The target is a DUF302 domain-containing protein from Hymenobacter coccineus, or possibly one domain of it: MGLLHTTAADLPHFVLAHAKVMAMVVRAESAAGARLRPVFEQFATNRAYAGITFVWLPAADAAPAGPLLTAPFFCTFAQGQLVYSDTLTTEQQVRGVLHALHAHG

The starting design is a 72-residue minibinder: SPREEFLKKLSPERRRRMEEMVRVADELDGMSADEVKQLAMEADGEDADLYDQIYLDMLVSRKRKKRKKKKQ

In silico complex, binder last:
Amino acid sequence: MGLLHTTAADLPHFVLAHAKVMAMVVRAESAAGARLRPVFEQFATNRAYAGITFVWLPAADAAPAGPLLTAPFFCTFAQGQLVYSDTLTTEQQVRGVLHALHAHG
Amino acid sequence: SPREEFLKKLSPERRRRMEEMVRVADELDGMSADEVKQLAMEADGEDADLYDQIYLDMLVSRKRKKRKKKKQ
């Protein structure tokens, strides 16, 4: 399935349509975002996580006034409910959250 | 609750961080997303990041759980 590009307007549709969603909200200028984007893409193509829908959107789309967030913001949804959100800066942190979402329910 | 079950799977550090975020968000209860964004714009450093994170959480959560009914 791979990592899908979405928008703030469309994110709720993904959340309601899929059992598990993991979203990455990232600024273009984020060094941690640039490091973690390929990692997140790799997770999104891994068949072990086939039950999870992976999406990303630009932070500017979510918050046009220019948020100060320097680290990527991640959020996870299960059965249409937000169950976790955090700023994460390392692959290990992202994997830990992904593992928790995968095992959820 | 589904959130509590999810949190049990996280490291203690991540759980404490999430609990702190929930506590701050509760202190901001009743504020609009725009008001929280204004707080983020006025704050410095770590506080600004905290409010921006809460703002994004509000946008993601709020839009999508229920339709509001209006009597016409």

The site on the target centers on strands running from F73 to T87, with a turn at Q79 and G80. Around them lie a helical stretch from A8 to A17, a short segment from D61 to P64, and the helix leading to H104. The surface is largely nonpolar, though it includes the acidic D61 and D86.

Structures and outcomes here are computed rather than measured, with each effect judged by comparing predicted interfaces. Every candidate is made from the running best and compared with it, and all mutations are in the binder.

## Candidate 1: position 53

The first mutation is Q to R at position 53, in the binder's fourth helix. The model cannot place the starting design reliably, so the glutamine has no known partners.

Computed binding goes up sharply, and this candidate becomes the running best. R53 forms a salt bridge with the target's D86. Pairing opposite charges probably helps the binder settle into a definite position.

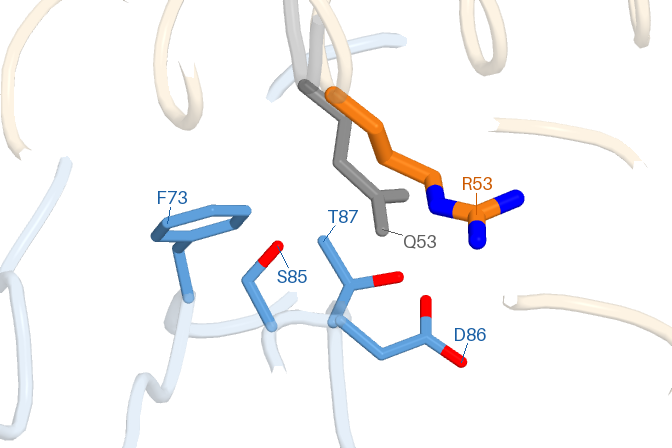
Q to R at position 53 near target F73, S85, D86 and T87, with the old side chain gray, the new one orange and target residues blue. Throughout, dashed lines are the polar contacts of just the one model drawn; the text goes by what most predictions agree on, which may be fewer bonds.

## Candidate 2: positions 48 and 56

Two mutations in the fourth helix come together: A to L at position 48 and L to H at position 56. A48 grazes the target's L68, while L56 rests against its F73.

The pair is predicted to impair binding severely and is dropped. No reliable pose remains. A polar histidine may suit F73 poorly, or the larger leucine may crowd its neighbors, but the effects cannot be separated.

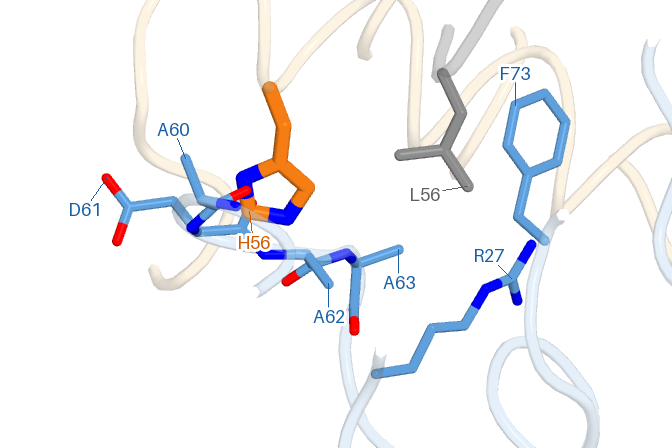
L to H at position 56, laid onto the earlier pose, near target R27, A62 and F73.

## Candidate 3: position 56

This candidate changes L to S at position 56 alone, replacing the leucine that lies against the target's F73.

Predicted affinity falls steeply, so leucine stays. Again the binder cannot be placed with confidence. Serine is small and polar, and likely leaves uncovered a nonpolar surface that leucine fits well.

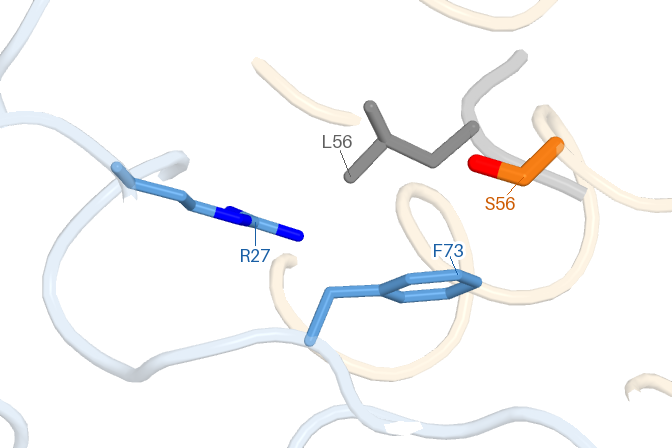
L to S at position 56, laid onto the earlier pose, near target R27 and F73.

## Candidate 4: positions 6 and 56

Here the mutations are F to W at position 6 and L to M at position 56. F6, in the first helix, nestles among target T76, V83, Y84, A100, L101 and H104. L56 meets F73.

Computed binding goes down a long way, and neither is kept. The pose becomes uncertain even though both replacements are hydrophobic. Shape evidently matters at one or both positions, perhaps because tryptophan is too bulky or methionine too flexible.

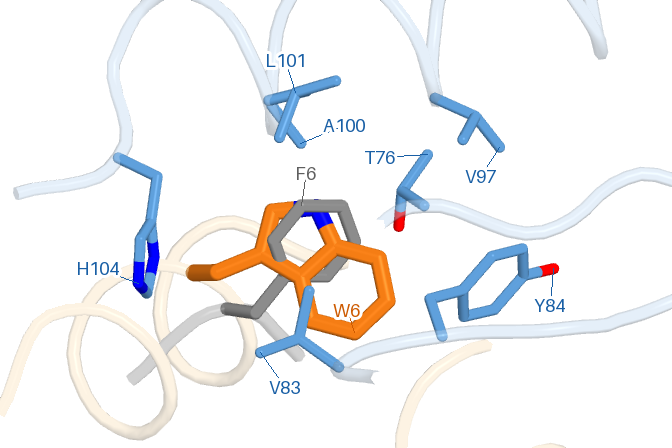
F to W at position 6, laid onto the earlier pose, among target V83, Y84, A100 and L101.

## Candidate 5: position 10

Next is L to D at position 10, in the loop after the first helix. The leucine touches Y84, V97 and A100 on the target.

This is predicted to impair binding heavily and is discarded. The model finds no dependable placement. Burying a carboxylate against these largely nonpolar residues would cost it its surrounding water, which plausibly explains the loss.

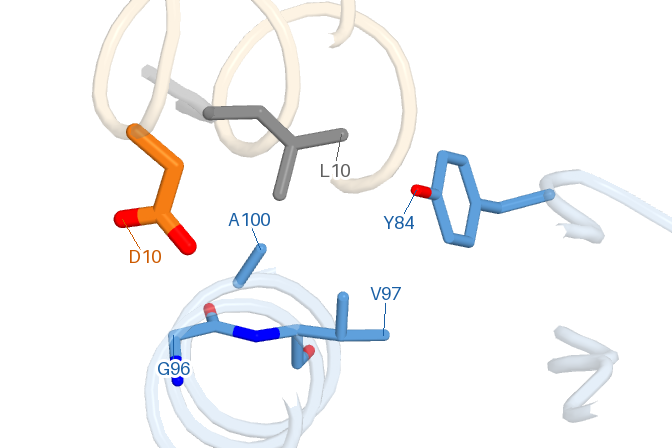
L to D at position 10, laid onto the earlier pose, near target Y84, V97 and A100.

## Candidate 6: positions 17 and 52

This candidate combines R to F at position 17 with D to A at position 52. R17, in the second helix, forms a salt bridge with target D86 and a hydrogen bond with T87. D52, in the fourth, pairs with target R27 and touches L68.

Predicted affinity falls markedly, leaving the running best unchanged. F17 lies against S85 and D86, and A52 against F73. The pose shifts, drawing the binder's L10 away from target V97 and A100. Both salt bridges are gone, and replacing the partner of an aspartate with a nonpolar ring may be especially costly.

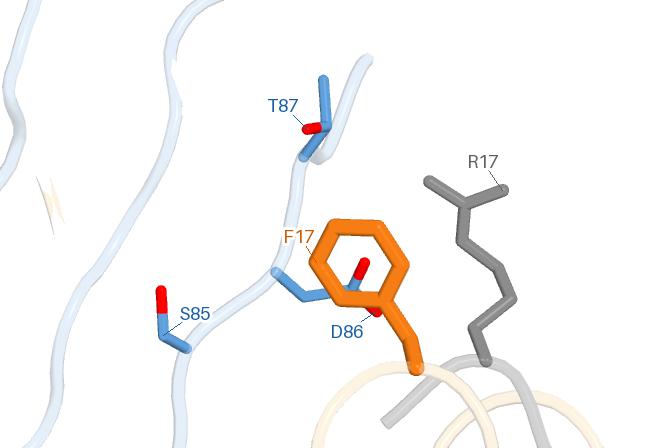
R to F at position 17 beside target S85, D86 and T87.

## Candidate 7: position 6

The single mutation is F to M at position 6, whose ring sits in the target pocket lined by V83, Y84, A100, L101 and their neighbors.

Computed binding goes down substantially, and phenylalanine is retained. M6 reaches much the same pocket, adding V97 and losing H104. The binder shifts, however, breaking hydrogen bonds from its R17 to target T87 and its D57 to target S85. The pocket seems to favor phenylalanine's particular flat, rigid shape.

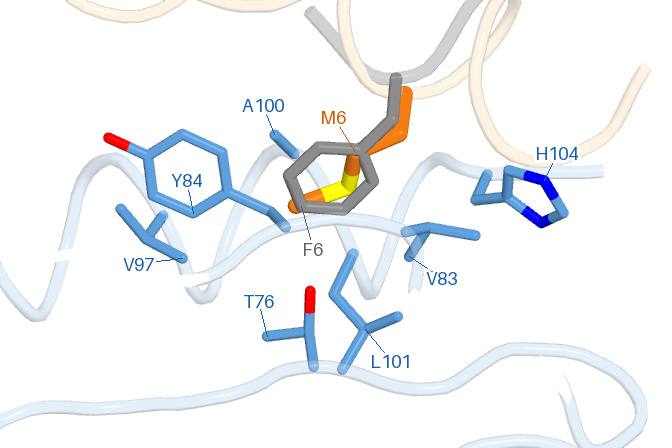
F to M at position 6 among target V83, Y84, V97, A100, L101 and H104.

## Candidate 8: positions 52 and 53

The mutations are D to A at position 52 and R to Q at position 53. The old residues form salt bridges with the target's R27 and D86, respectively.

Together they are predicted to impair binding greatly, and both are set aside. In a shifted pose, both new residues touch F73, and Q53 hydrogen bonds to S85. That bond apparently cannot replace the lost charge pairs. This agrees with candidate 1, although the alanine's share is unknown.

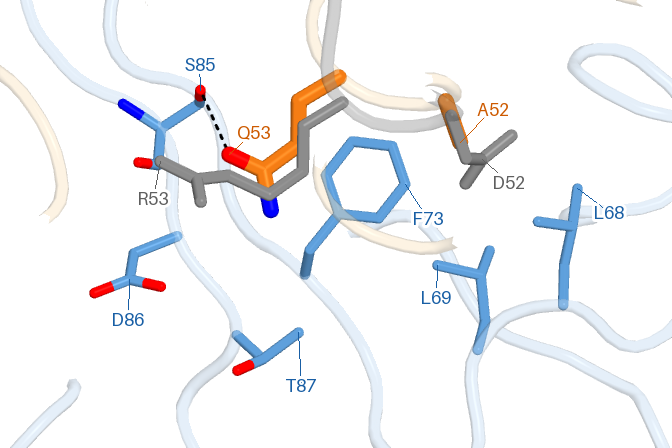
R to Q at position 53 and D to A at position 52, with the old binder laid onto the new pose, near target F73, S85 and D86.

## Candidate 9: position 53

Now the change is R to K at position 53, where arginine pairs with the target's D86.

Predicted affinity holds about level, and the running best keeps its arginine. K53 preserves the salt bridge and also lies along F73 and T87. A long, positively charged side chain seems to be what counts here, and either residue supplies one.

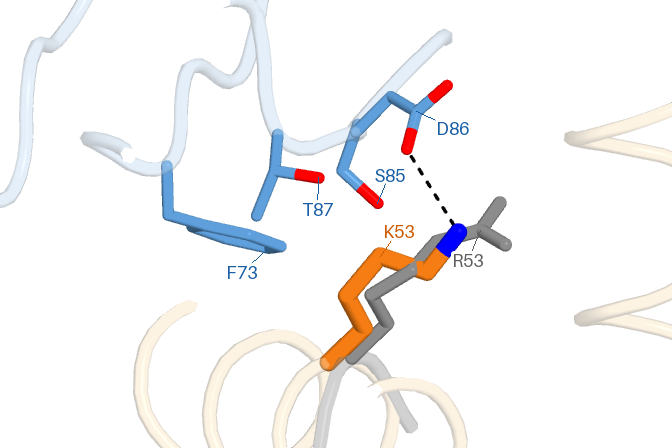
R to K at position 53 near target F73, S85, D86 and T87.

## Candidate 10: positions 2 and 63

These mutations lie far apart in the chain: P to E at position 2 and K to A at position 63. P2 only brushes target Q81, V83 and H104. K63, in the fourth helix, has no consistent partner.

Computed binding goes up, and both mutations enter the running best. E2 touches Q79 and hydrogen bonds to H104, while A63 fits against P12. As the pose shifts, the binder's R3 gains a hydrogen bond to the backbone of target L82 and its R14 meets Y84, though its R17 lets go of T87. Either mutation could help, since each turns a little-used position into a contact.

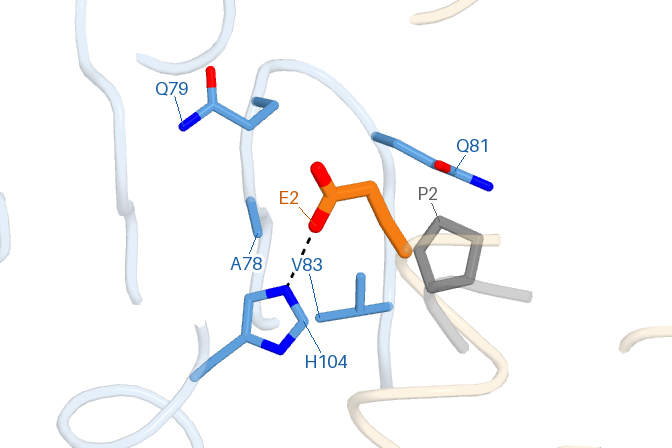
P to E at position 2 near target Q79, Q81, V83 and H104.

## Candidate 11: positions 49 and 52

Two aspartates in the fourth helix change: D to V at position 49 and D to A at position 52. D49 hydrogen bonds to target T87 but sits near the like-charged D86. D52 pairs with R27 and touches F73.

The pair is predicted to improve binding and is carried forward. V49 and A52 both rest against F73, and A52 also meets A62. Elsewhere, the binder's M41 reaches target A63 and its R53 hydrogen bonds to S85. Less repulsion from D86 and a more nonpolar cover for F73 probably outweigh the lost salt bridge. Alanine at 52 also appeared in candidates 6 and 8, so its companions may have caused those losses.

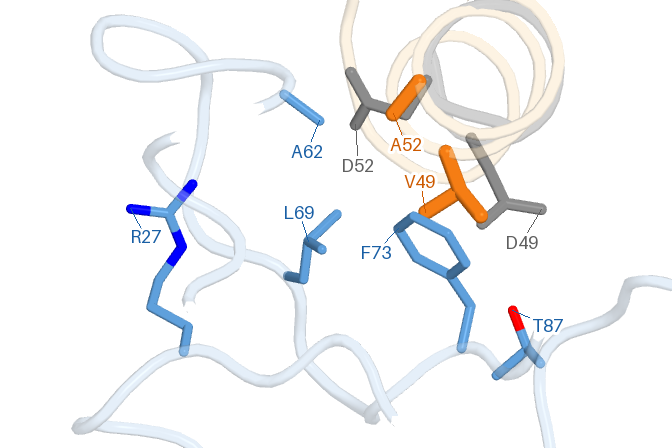
D to V at position 49 and D to A at position 52 near target R27, A62, F73 and T87.

## Candidate 12: positions 10 and 60

This candidate pairs L to I at position 10 with V to P at position 60. L10 now leans on target Y84, while V60, in the fourth helix, sits among P12, V15 and F77.

Predicted affinity falls drastically, and the pair is rejected. The binder has no trustworthy pose. Proline is the likelier cause, since it lacks the backbone hydrogen a helix needs, but isoleucine's different branching could contribute.

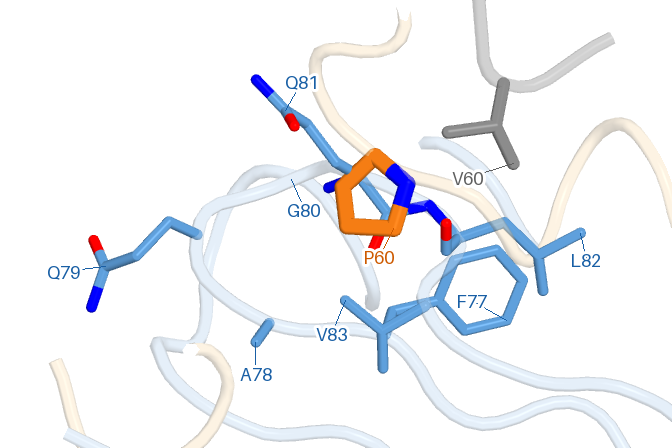
V to P at position 60, laid onto the earlier pose, near target F77 through V83.

## Candidate 13: positions 3 and 55

The mutations are R to L at position 3 and Y to K at position 55. R3, in the first helix, hydrogen bonds to the backbone of target L82 and lies against V83. Y55, in the fourth, covers A62.

Computed binding goes down sharply, so both old residues remain. The placement is again uncertain. Leucine's side chain cannot hydrogen bond, and lysine puts a charge where a ring covered a nonpolar residue. Either could be responsible.

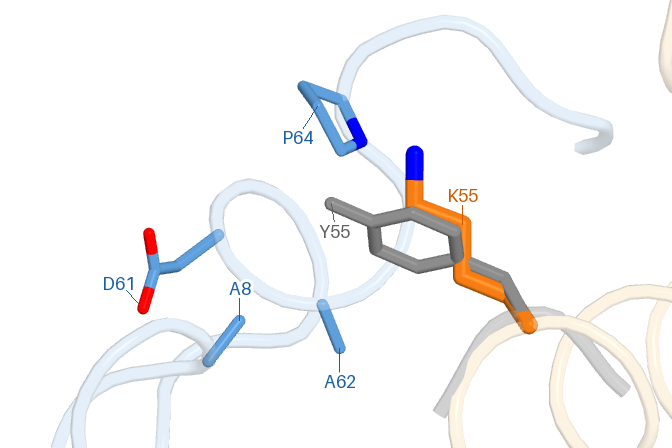
Y to K at position 55 near target A8, D61, A62 and P64.

## Candidate 14: position 3

Here R to F at position 3 is tried alone, replacing the arginine that meets target V83 and the backbone of L82.

The mutation is predicted to impair binding strongly and is not adopted. F3 touches V83, Y84, A100 and H104, but the backbone bond disappears. The binder's E2 also leaves Q79 and Q81, and its F6 leaves L101. The new ring may intrude on F6's pocket, and like leucine it cannot replace arginine's polar contact.

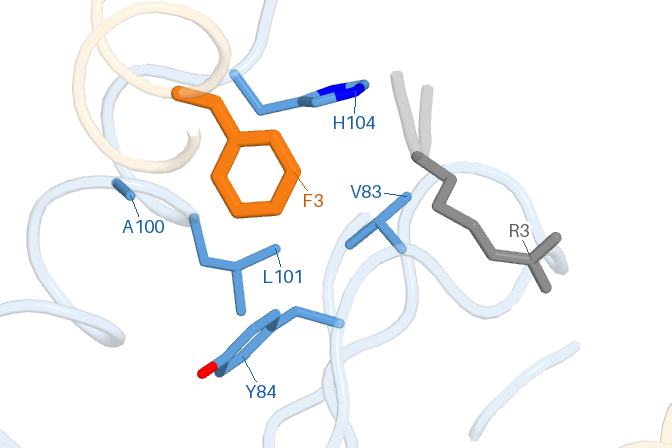
R to F at position 3, with the old binder laid onto the new pose, near target V83, Y84, A100 and H104.

## Candidate 15: position 56

The mutation is L to A at position 56. In the running best, this leucine is surrounded by target A8, L11, L57, A62 and F73.

Predicted affinity falls by a wide margin, and leucine stays. A56 only skims C75 and L82, while the binder's M21 and Y55 lose their contacts with target L82 and A62. A salt bridge regained between R53 and target D86 does not make up for this. Since alanine fares poorly, as serine did, the pocket probably needs leucine's bulk as well as its hydrophobicity.

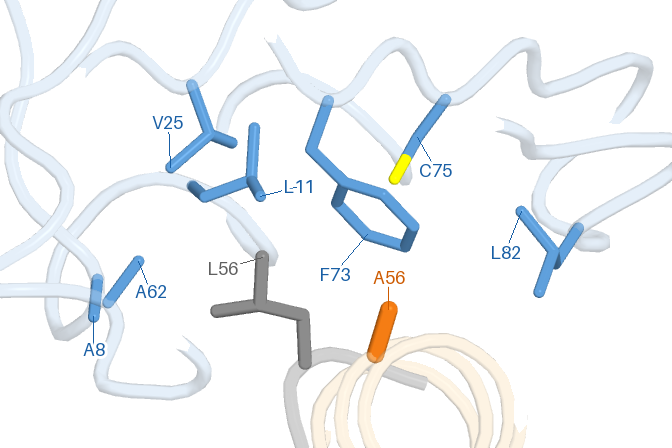
L to A at position 56 near target A8, L11, A62, F73, C75 and L82.

## Candidate 16: positions 14 and 37

This candidate makes R to E at position 14 and K to R at position 37. R14, in the second helix, forms a salt bridge with target D86 and hydrogen bonds to Y84 and the backbone of T87. K37, in the third, hydrogen bonds to the backbone of D61 and touches A62.

Computed binding is essentially unchanged, and the running best stands. E14 merely rests on Y84, while R37 keeps the backbone bond and touches P64. The contacts do not explain why reversing a charge costs so little. R14 may be dispensable, or R37 may compensate.

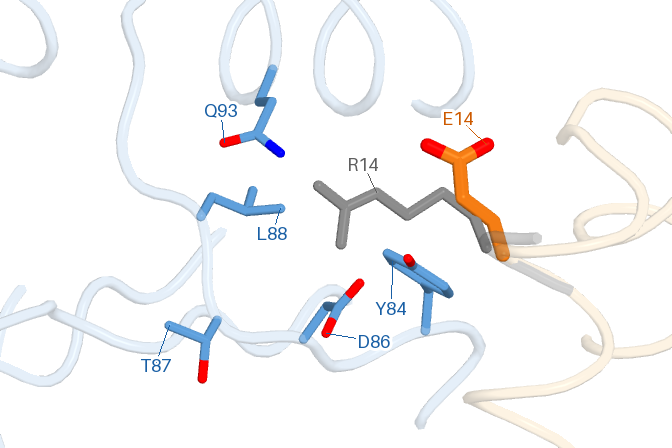
R to E at position 14 near target Y84, D86, T87 and Q93.

## Candidate 17: positions 6 and 7

Adjacent residues in the first helix change: F to Y at position 6 and L to Y at position 7. F6 fills its pocket among target V83, Y84, A100, L101 and H104, whereas L7 lightly touches V83 and Y84.

Computed binding goes down considerably, and neither tyrosine is kept. Y6 no longer reaches L101, Y7 only grazes V83, and the binder's K9 leaves target A100 and A103. The added hydroxyl may stop the ring at position 6 from seating fully, though Y7 could share the blame.

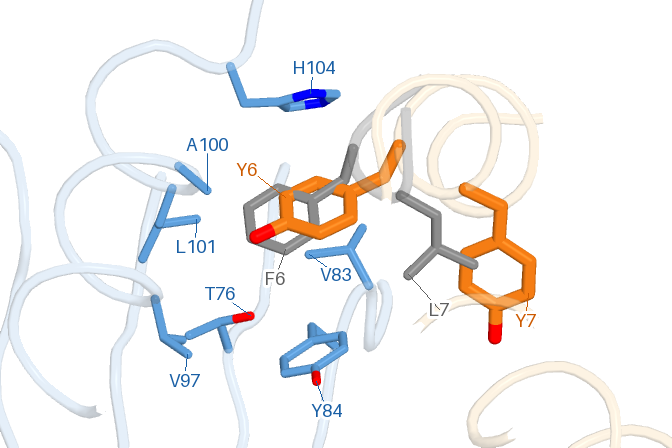
F to Y at position 6 and L to Y at position 7 near target V83, Y84, A100 and L101.

## Candidate 18: position 9

The change is K to M at position 9, in the first helix, where lysine lies along target A100 and A103.

Predicted affinity hardly moves, so lysine remains. M9 touches A100 and H104, and the binder's E2 loses contact with target Q81. This position probably contributes through its long nonpolar stem, which both residues provide.

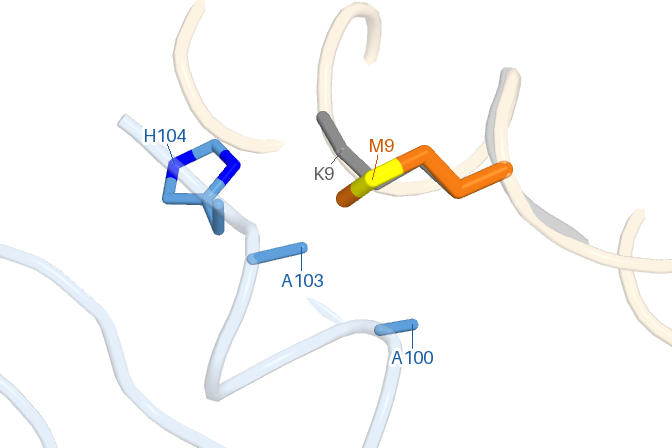
K to M at position 9 near target A100, A103 and H104.

## What the predictions favor

The overall best is candidate 11: SEREEFLKKLSPERRRRMEEMVRVADELDGMSADEVKQLAMEADGEDAVLYARIYLDMLVSRARKKRKKKKQ

It carries Q to R at position 53, P to E at position 2, K to A at position 63, D to V at position 49 and D to A at position 52. Its interface is modelled with confidence, and its predicted binding is far stronger than the starting design's.

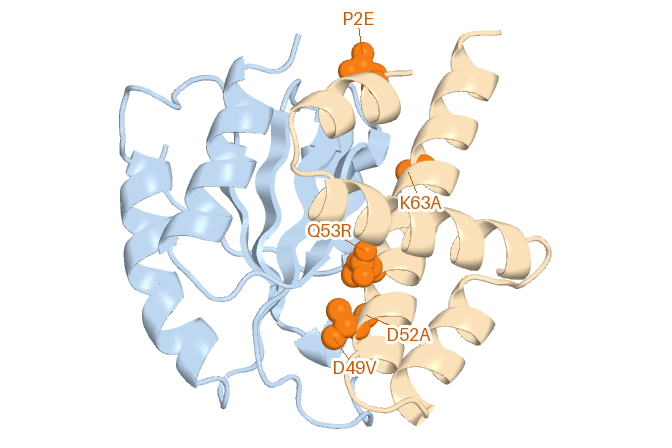
The final complex, with the target pale blue, the binder pale orange and side chains that differ from the start as orange spheres.

The predictions favor two closely fitted hydrophobic anchors on the binder: F6 in the pocket around target V83, Y84, A100 and L101, and L56 among target A8, L11, L57, A62 and F73. Every candidate that alters either has much weaker computed binding. Nonpolar support comes from the binder's L10 on target Y84, V49 and A52 on F73, Y55 on A62, and V60 and A63 near P12, although most of these are never tested alone.

Near the target's D86, the predictions generally favor positive charge. Arginine or lysine serves at binder position 53, even though R53 ends up hydrogen bonding to S85, and R17 supplies a salt bridge. The binder's R14 appears more negotiable, as does K9. At the edge of the site, R3 and E2 provide hydrogen bonds to the target's L82 backbone and H104.

The changes to avoid are shrinking or reshaping the anchors, placing an aspartate at position 10 and making position 3 hydrophobic. Acidic residues at 49 and 52 and a proline within the fourth helix also look unfavorable, on evidence from paired mutations.